# Side-chain substitutions in a minibinder against a DrrA-like protein

The target is a bacterial daunorubicin resistance ATP-binding protein DrrA1-3-like C-terminal domain-containing protein, possibly a single domain of it.

Target sequence: MIATLIHEPELVILDEPFSGLDPVNAELLKKGIMELKEKGSCVIFSSHNMDNVEKICDQLIMLSNGAAVLNGEVQEIRESFGRTTVFLESSLTKEELEEITGVKNVAKKDQGYLEIQLDDPEVGETIFSKATANGYIPMFSQQPPTLEEIFKMKAGGGYE

Starting minibinder, 64 residues: GYHVILFQTSNGRFMAIVFDPEEETEEEYKKDIEILEEFLEQLEDPKDRKAVQIAIDALKAKIQ

Here is the predicted structure of the unmutated complex.
Amino acid sequence: MIATLIHEPELVILDEPFSGLDPVNAELLKKGIMELKEKGSCVIFSSHNMDNVEKICDQLIMLSNGAAVLNGEVQEIRESFGRTTVFLESSLTKEELEEITGVKNVAKKDQGYLEIQLDDPEVGETIFSKATANGYIPMFSQQPPTLEEIFKMKAGGGYE
Amino acid sequence: GYHVILFQTSNGRFMAIVFDPEEETEEEYKKDIEILEEFLEQLEDPKDRKAVQIAIDALKAKIQ
Repeated sequence: MIATLIHEPELVILDEPFSGLDPVNAELLKKGIMELKEKGSCVIFSSHNMDNVEKICDQLIMLSNGAAVLNGEVQEIRESFGRTTVFLESSLTKEELEEITGVKNVAKKDQGYLEIQLDDPEVGETIFSKATANGYIPMFSQQPPTLEEIFKMKAGGGYE
Repeated sequence: GYHVILFQTSNGRFMAIVFDPEEETEEEYKKDIEILEEFLEQLEDPKDRKAVQIAIDALKAKIQ
């Protein structure tokens, strides 16, 4: 990795460079990539996880089936899908949330908070009102889908 | 996984070109390159054009 970067190449190819990195090493890698690009290098890398791409790029074009299926600023692309995801940590159970009209899916995340998919962004108001009815809650965040979710929607699913 | 071509535009922002070569036919892949070549023609800044051209050349090399 480092030896390739030292040679001032116009093209750098990295295979799954973010895989298995903790946050500190991921940040160091991002800085190294930024230094290469300041010198005019093009960086090509593979990734099964788009979270780091979302963190390092401002604009993107996704190509699929011979067409540009996504083109624009990352945040504008995400917003175009609507803010239909709620991250919630509260006293509400999965079952209580599933009873709310307009909740499509509720998934428990590893850290104990819930990820809630909505039919319509307006359902978020209902969830917030119910979640805060009994006082303080540690977290409510309503967001558009992540790039990874969007890419799955646009990719033709595979067996891998 | 996804292949990501990452470069910095003239205003200092990062742009990514994303595709999955395992999910596309060779013909679709060639059309993707054609789209990038058309994008290149719309760019005015020499640094942006150089970066995109290097990416296009790398993609062409991968389909041979």

The site offers two strand edges. Binder strand 1 pairs with target V43 to S47, and strand 2 with target D58 to L63, their side chains meeting a largely hydrophobic surface that includes target M34, F45, V53 and C57. Binder helix 1 covers target I61 and L63, while helix 2 lies near target C42. All structures and effects on binding described here come from computation, not experiment. Each variant is compared with the working design, the best one so far.

## Strand 2 and helix 1

Assuming the binder acquires G1→T, R13→N and F39→L, the complex is predicted to be about as stable as before. On strand 2, N13 stays against target D58 but gives up target Q59 and the salt bridge to E73, which suggests that this bridge is dispensable. The terminal T1 only skims the target, and L39 in helix 1 loosens its contact with target I61.

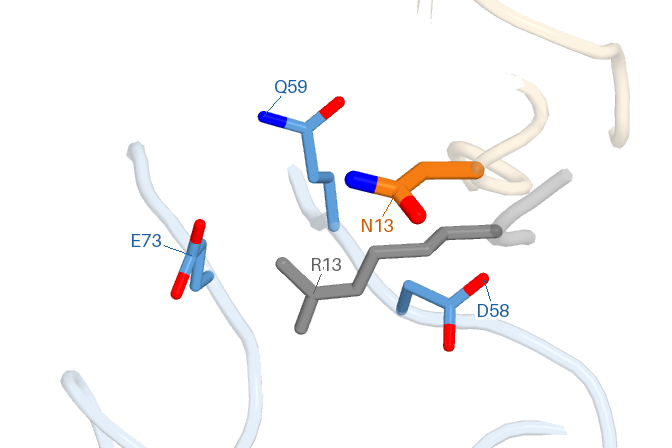
R13→N near target D58, Q59 and E73, with the old side chain gray, the new one orange and target residues blue. Here and below, any dashes link polar atoms that lie close in one sampled model; a bond that most other predictions lack is treated as absent in the text.

For I35→V, the computed call is that binding is flat. The shorter side chain in helix 1 still rests on target L63 and exchanges A67 for G66, so the missing methyl group seems to matter little.

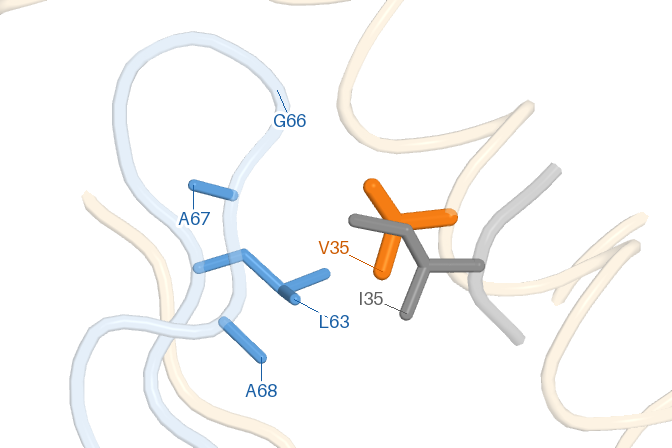
I35→V beside target L63, G66 and A67.

Against the target, A16→K makes for a far worse binder in the prediction. A16 sits against target C57 while its backbone pairs with target Q59 and I61. The variant cannot be placed reliably on the target, plausibly because a long, charged side chain does not fit where strand 2 approaches so closely.

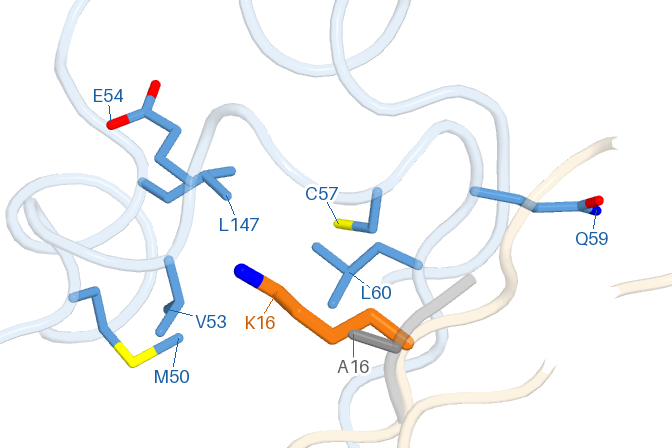
A16→K among target V53, C57, Q59 and L60.

The D32→F variant is expected to bind about as tightly as the working design. The ring keeps this helix 1 position on target L63 and also reaches S64 and G66, but the wider contact brings no evident benefit. The starting sequence remains the working design.

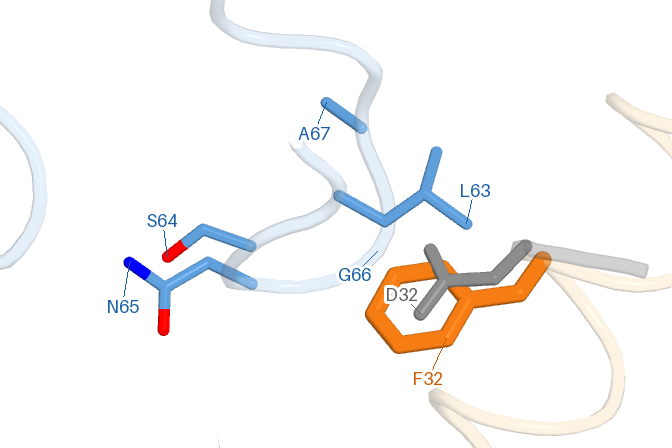
D32→F beside target L63, S64 and G66.

## The two strands and helix 2

The computed verdict on F7→W is improved binding. On strand 1, F7 only grazes target K37, and W7 makes no persistent contact with the target in this variant, so the contacts do not explain the gain. W7 is carried forward.

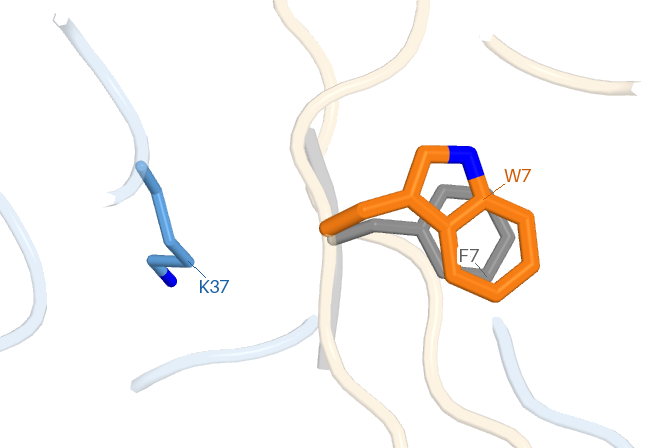
F7→W near target K37.

If the binder acquires R13→W, the modelled complex becomes less stable. The salt bridge to target E73 gives way to an indole lying across target D58, Q59 and E73. Since the N13 variant loses the same bridge without apparent cost, the likelier problem is a bulky aromatic group on this acidic, polar patch.

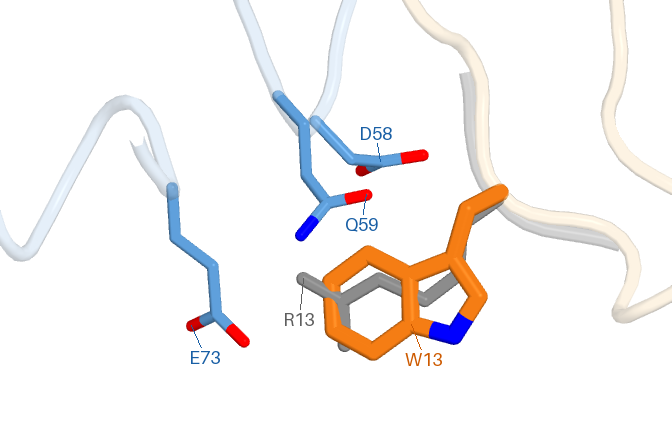
R13→W beside target D58, Q59 and E73.

For K50→R, the prediction is that binding goes up. This helix 2 residue moves its salt bridge from target E10 to target E8. Arginine keeps the charge while offering longer reach and more hydrogen-bond donors, which may allow a better ion pair. R50 joins the working design.

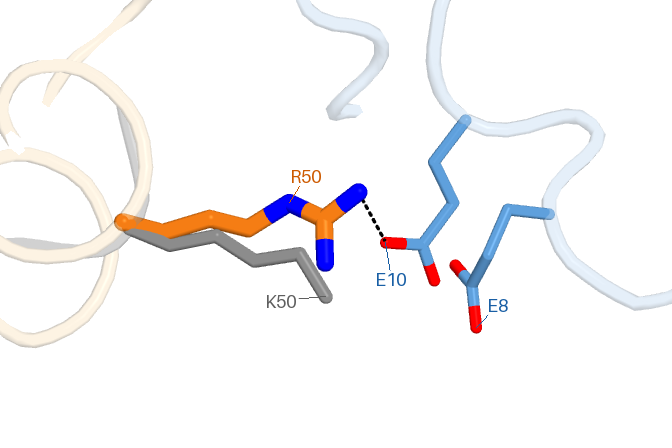
K50→R with target E8 and E10.

H3→K is predicted to make for a worse binder. On strand 1, histidine lightly brushes target F45 and S46, whereas lysine settles against target I44. Elsewhere, binder V18 leaves target M62 and binder D20 loses its hydrogen bonds to target L63 and S64, losses that may outweigh the local gain.

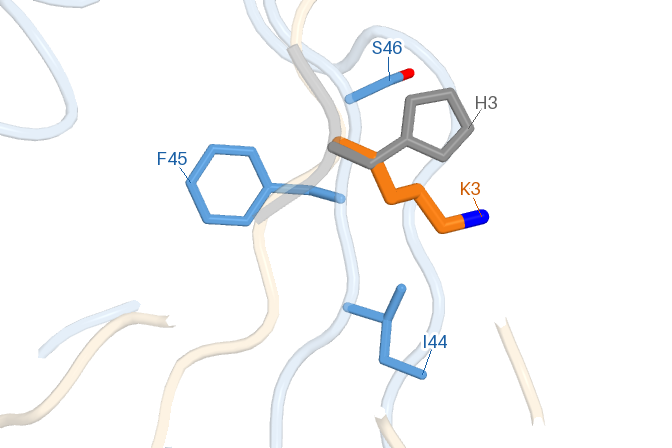
H3→K beside target I44, F45 and S46.

The R13→K variant is modelled as binding about as tightly as the working design. Lysine remains against target D58 without bridging to E73, again suggesting that the ion pair contributes little. The working design keeps R13.

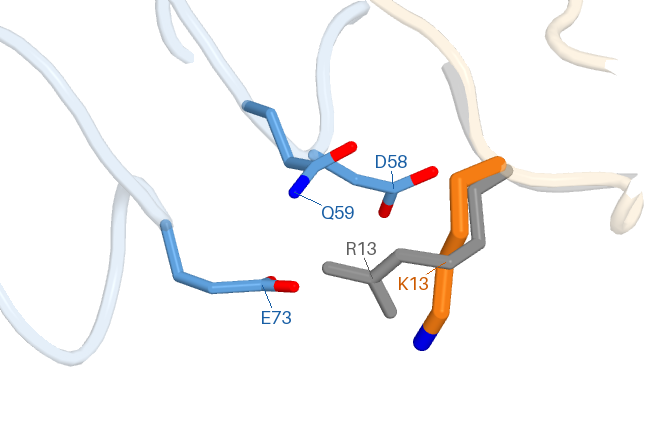
R13→K near target D58, Q59 and E73.

The predicted verdict on Q8→N is reduced binding. Both amides lie against target K37, but asparagine also meets target C42 and hydrogen-bonds to the backbone of S41 and V43. Strand 1 changes register: binder V4 replaces Y2 opposite target S47, and binder L6 replaces V4 opposite target F45. In this background, the new bonds apparently do not repay the rearrangement.

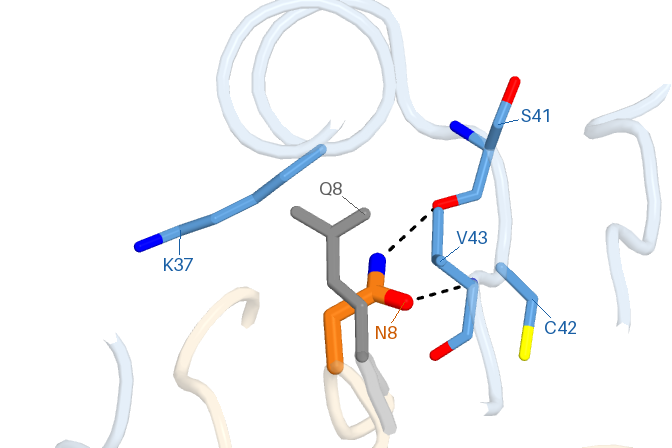
Q8→N near target K37, S41, C42 and V43, with the old binder overlaid on the new pose.

## The binder loop and the strand edges

Assuming the binder takes on Y2→F, H3→M and E23→D, the computed stability stays about the same. F2 preserves the contacts with target S47, M50 and F151, and M3 gains target I44. In the loop, the shorter D23 loses hydrogen bonds to the backbone of target N65 and G66. Gains and losses may cancel, and none of these substitutions is kept.

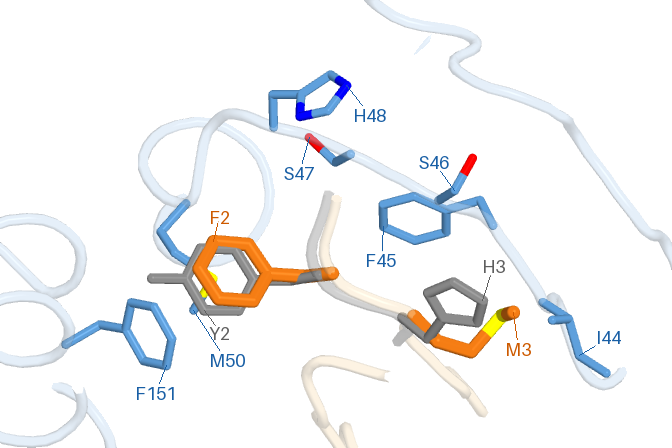
Y2→F and H3→M with target I44, S47, M50 and F151.

For E23→D, L36→F and F39→M together, predicted binding is sharply down. D23 disengages from the target turn at S64 to G66, while F36 and M39 in helix 1 retain target L63 and I61, respectively. Because the preceding variant tolerates D23, suspicion falls on the fit of the helix substitutions, though neither is isolated.

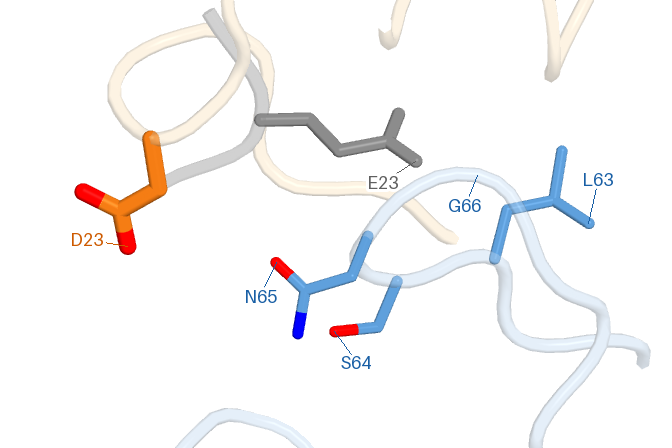
E23→D near target S64, N65 and G66.

Against the target, Q8→N, R13→K and P21→D make for a better binder in the model. The pose shifts, with N8 again bonding to the backbone of target S41 and V43 and strand 1 again changing register. K13 holds the salt bridge to target E73, while loop position 21 has no lasting target contact before or after. Alone, N8 is unfavorable and K13 neutral, so the gain seems to depend on D21 or on the combination. All three enter the working design.

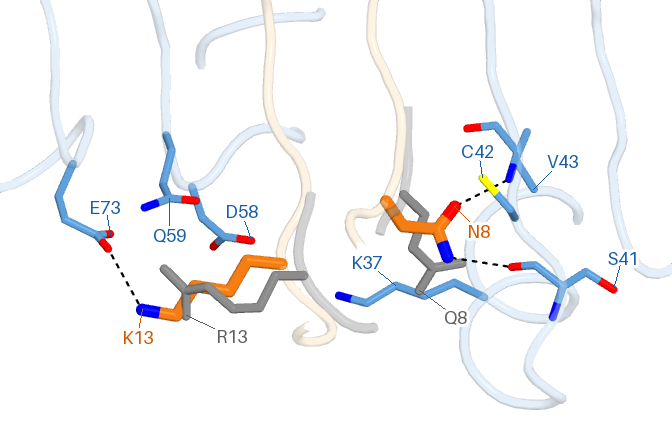
Q8→N and R13→K with target S41, V43, D58 and E73, with the old binder overlaid on the new pose.

The E24→R variant is predicted to bind far less tightly than the working design. In the loop, E24 lies against target S64 and hydrogen-bonds to the backbone of N65. Arginine makes only glancing contact there, and binder E28 also loses target N65, consistent with the binder letting go of this turn.

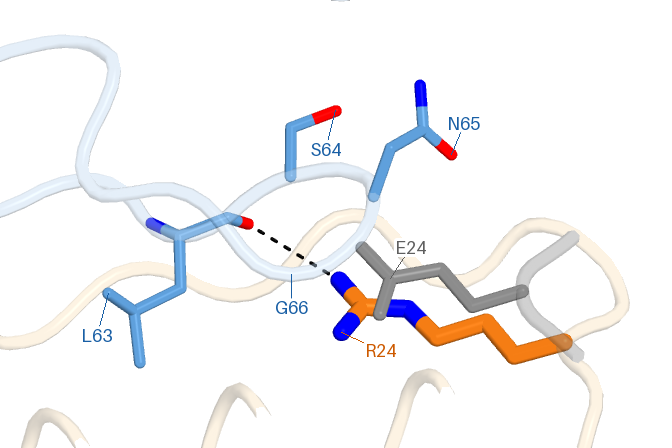
E24→R beside target L63, S64 and N65.

The modelled verdict on G12→E, K13→H and L36→Y is greatly reduced binding. E12 keeps the backbone hydrogen bond to target K37, H13 loses the bridge to target E73, and Y36 stays on target L63. Binder E24 also loses its bond to target N65. Replacing glycine may strain strand 2, or the ring may crowd helix 1, but these effects cannot be separated.

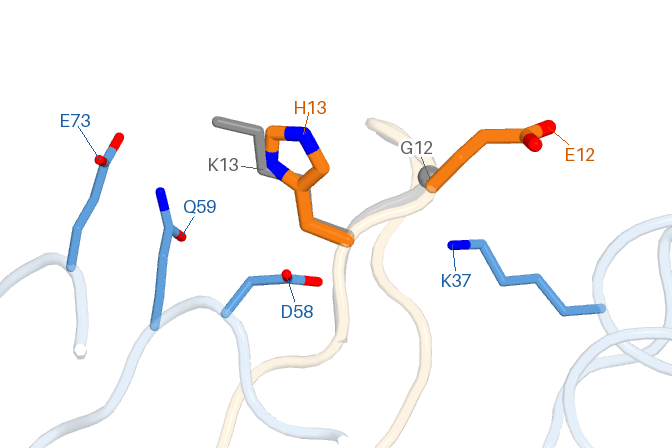
G12→E and K13→H with target K37, D58 and E73.

Should the binder acquire E24→Y, the complex is expected to be much less stable. Tyrosine retains both the contact with target S64 and the bond to N65, and although binder R50 leaves target I44, the contacts hardly explain so large a loss. Taken with E24→R, the result suggests that the charge or shape of glutamate matters.

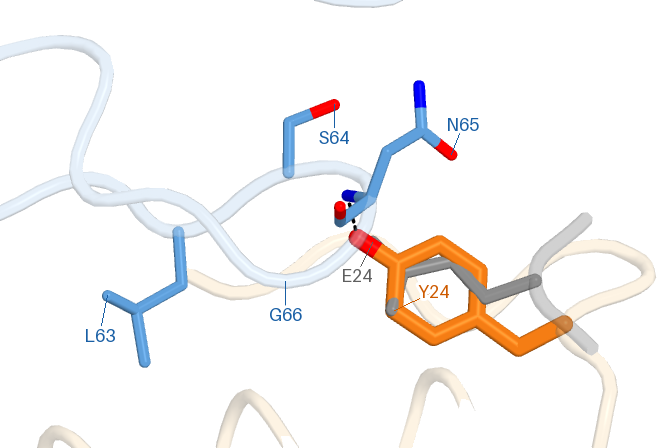
E24→Y beside target S64, N65 and G66.

## The hydrophobic surface and its rim

For L6→V, W7→F and F39→Y, the computed call is a steep fall in binding. V6 keeps target F45 and C57 but no longer reaches V53, and F7 lies on target I44 as W7 now does. Y39 comes away from target I61. Poorer hydrophobic coverage is a plausible cause, though no single substitution can be blamed.

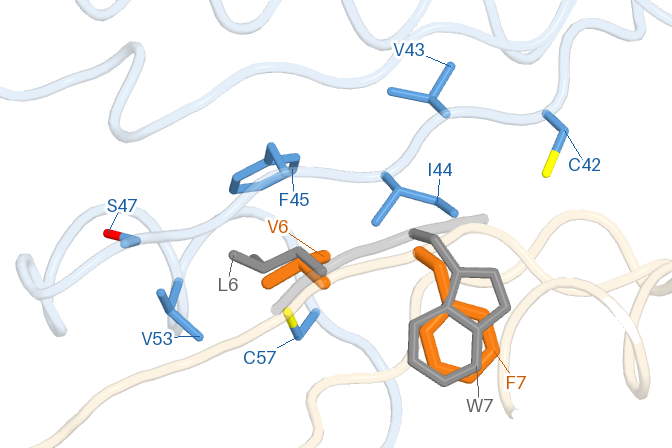
L6→V and W7→F with target I44, F45, V53 and C57.

F14→Y, I17→L and F39→Q are predicted to make for a much worse binder. Y14 preserves the backbone pairing of strand 2 but loses target I33 and I56. L17 gains target I61 as Q39 largely withdraws from it, and strand 1 slips back toward its original register. The added polar groups may suit these nonpolar surfaces poorly.

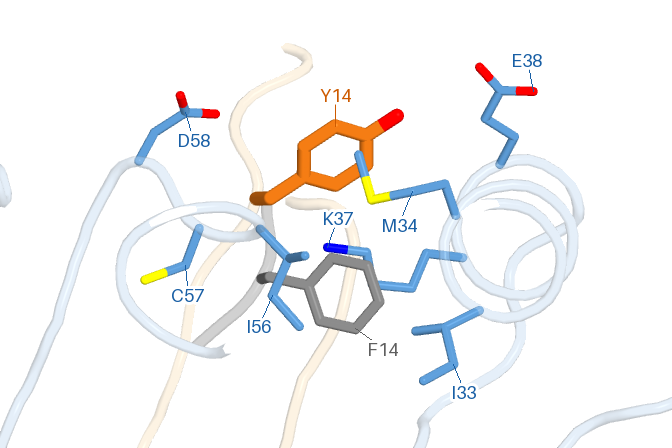
F14→Y among target I33, M34, K37, I56 and C57.

The N8→Y variant is computed to bind less tightly than the working design. The ring leans on target M34 and K37 but forfeits the hydrogen bonds to S41 and V43. Binder F14 loses target M34 and binder G12 its bond to target K37, suggesting that tyrosine displaces its neighbors.

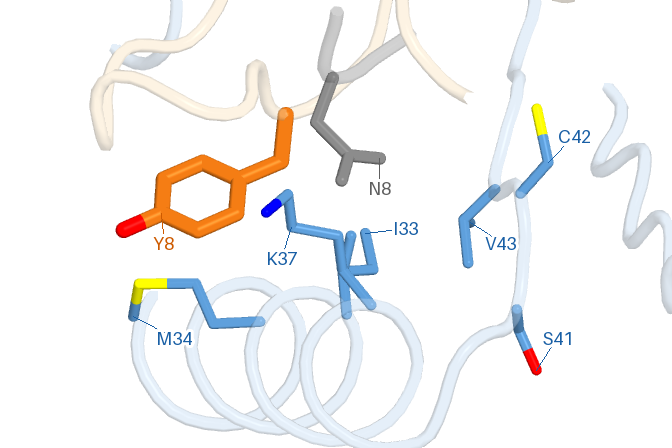
N8→Y near target M34, K37, S41 and V43.

## The interface as a whole

The best design carries F7→W, Q8→N, R13→K, P21→D and K50→R. It is predicted to bind far better than the starting minibinder, and its interface is modelled with confidence.

Final sequence: GYHVILWNTSNGKFMAIVFDDEEETEEEYKKDIEILEEFLEQLEDPKDRRAVQIAIDALKAKIQ

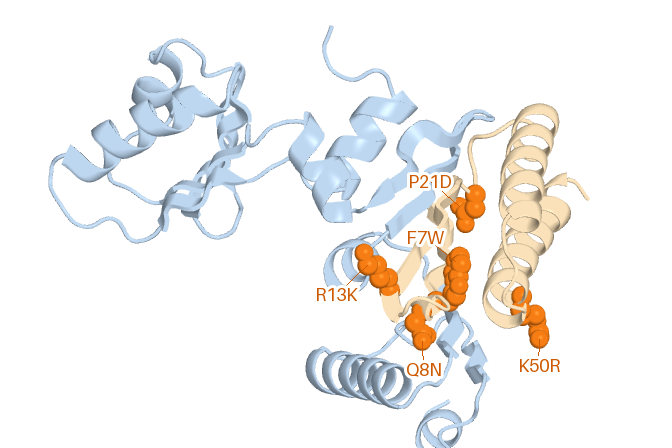
The final complex, with the target pale blue, the binder pale orange and side chains that differ from the start as orange spheres.

The predictions favor a binder that pairs with both target strand edges, through positions 4, 6 and 8 on one side and 14, 16 and 18 on the other. They favor hydrophobic side chains such as L6 and F14 over the intervening surface, a small residue at 16, tryptophan at 7, arginine at 50 and glutamate at 24 beside the target turn. Asparagine at 8 is favored only in the company of K13 and D21. Binder L36 and F39 are best retained over target L63 and I61, although the evidence for them, as for L6 and F14, comes from combined substitutions.

Binder positions 32 and 35 tolerate the changes tried, and 13 appears to accept arginine, lysine or asparagine. The predictions disfavor lysine at 3 or 16, arginine at 24, aromatic rings at 8, 13, 24 and possibly 36, and, more tentatively, polar groups at 14 and 39. Against this target, extra local contact alone is a poor guide to predicted affinity.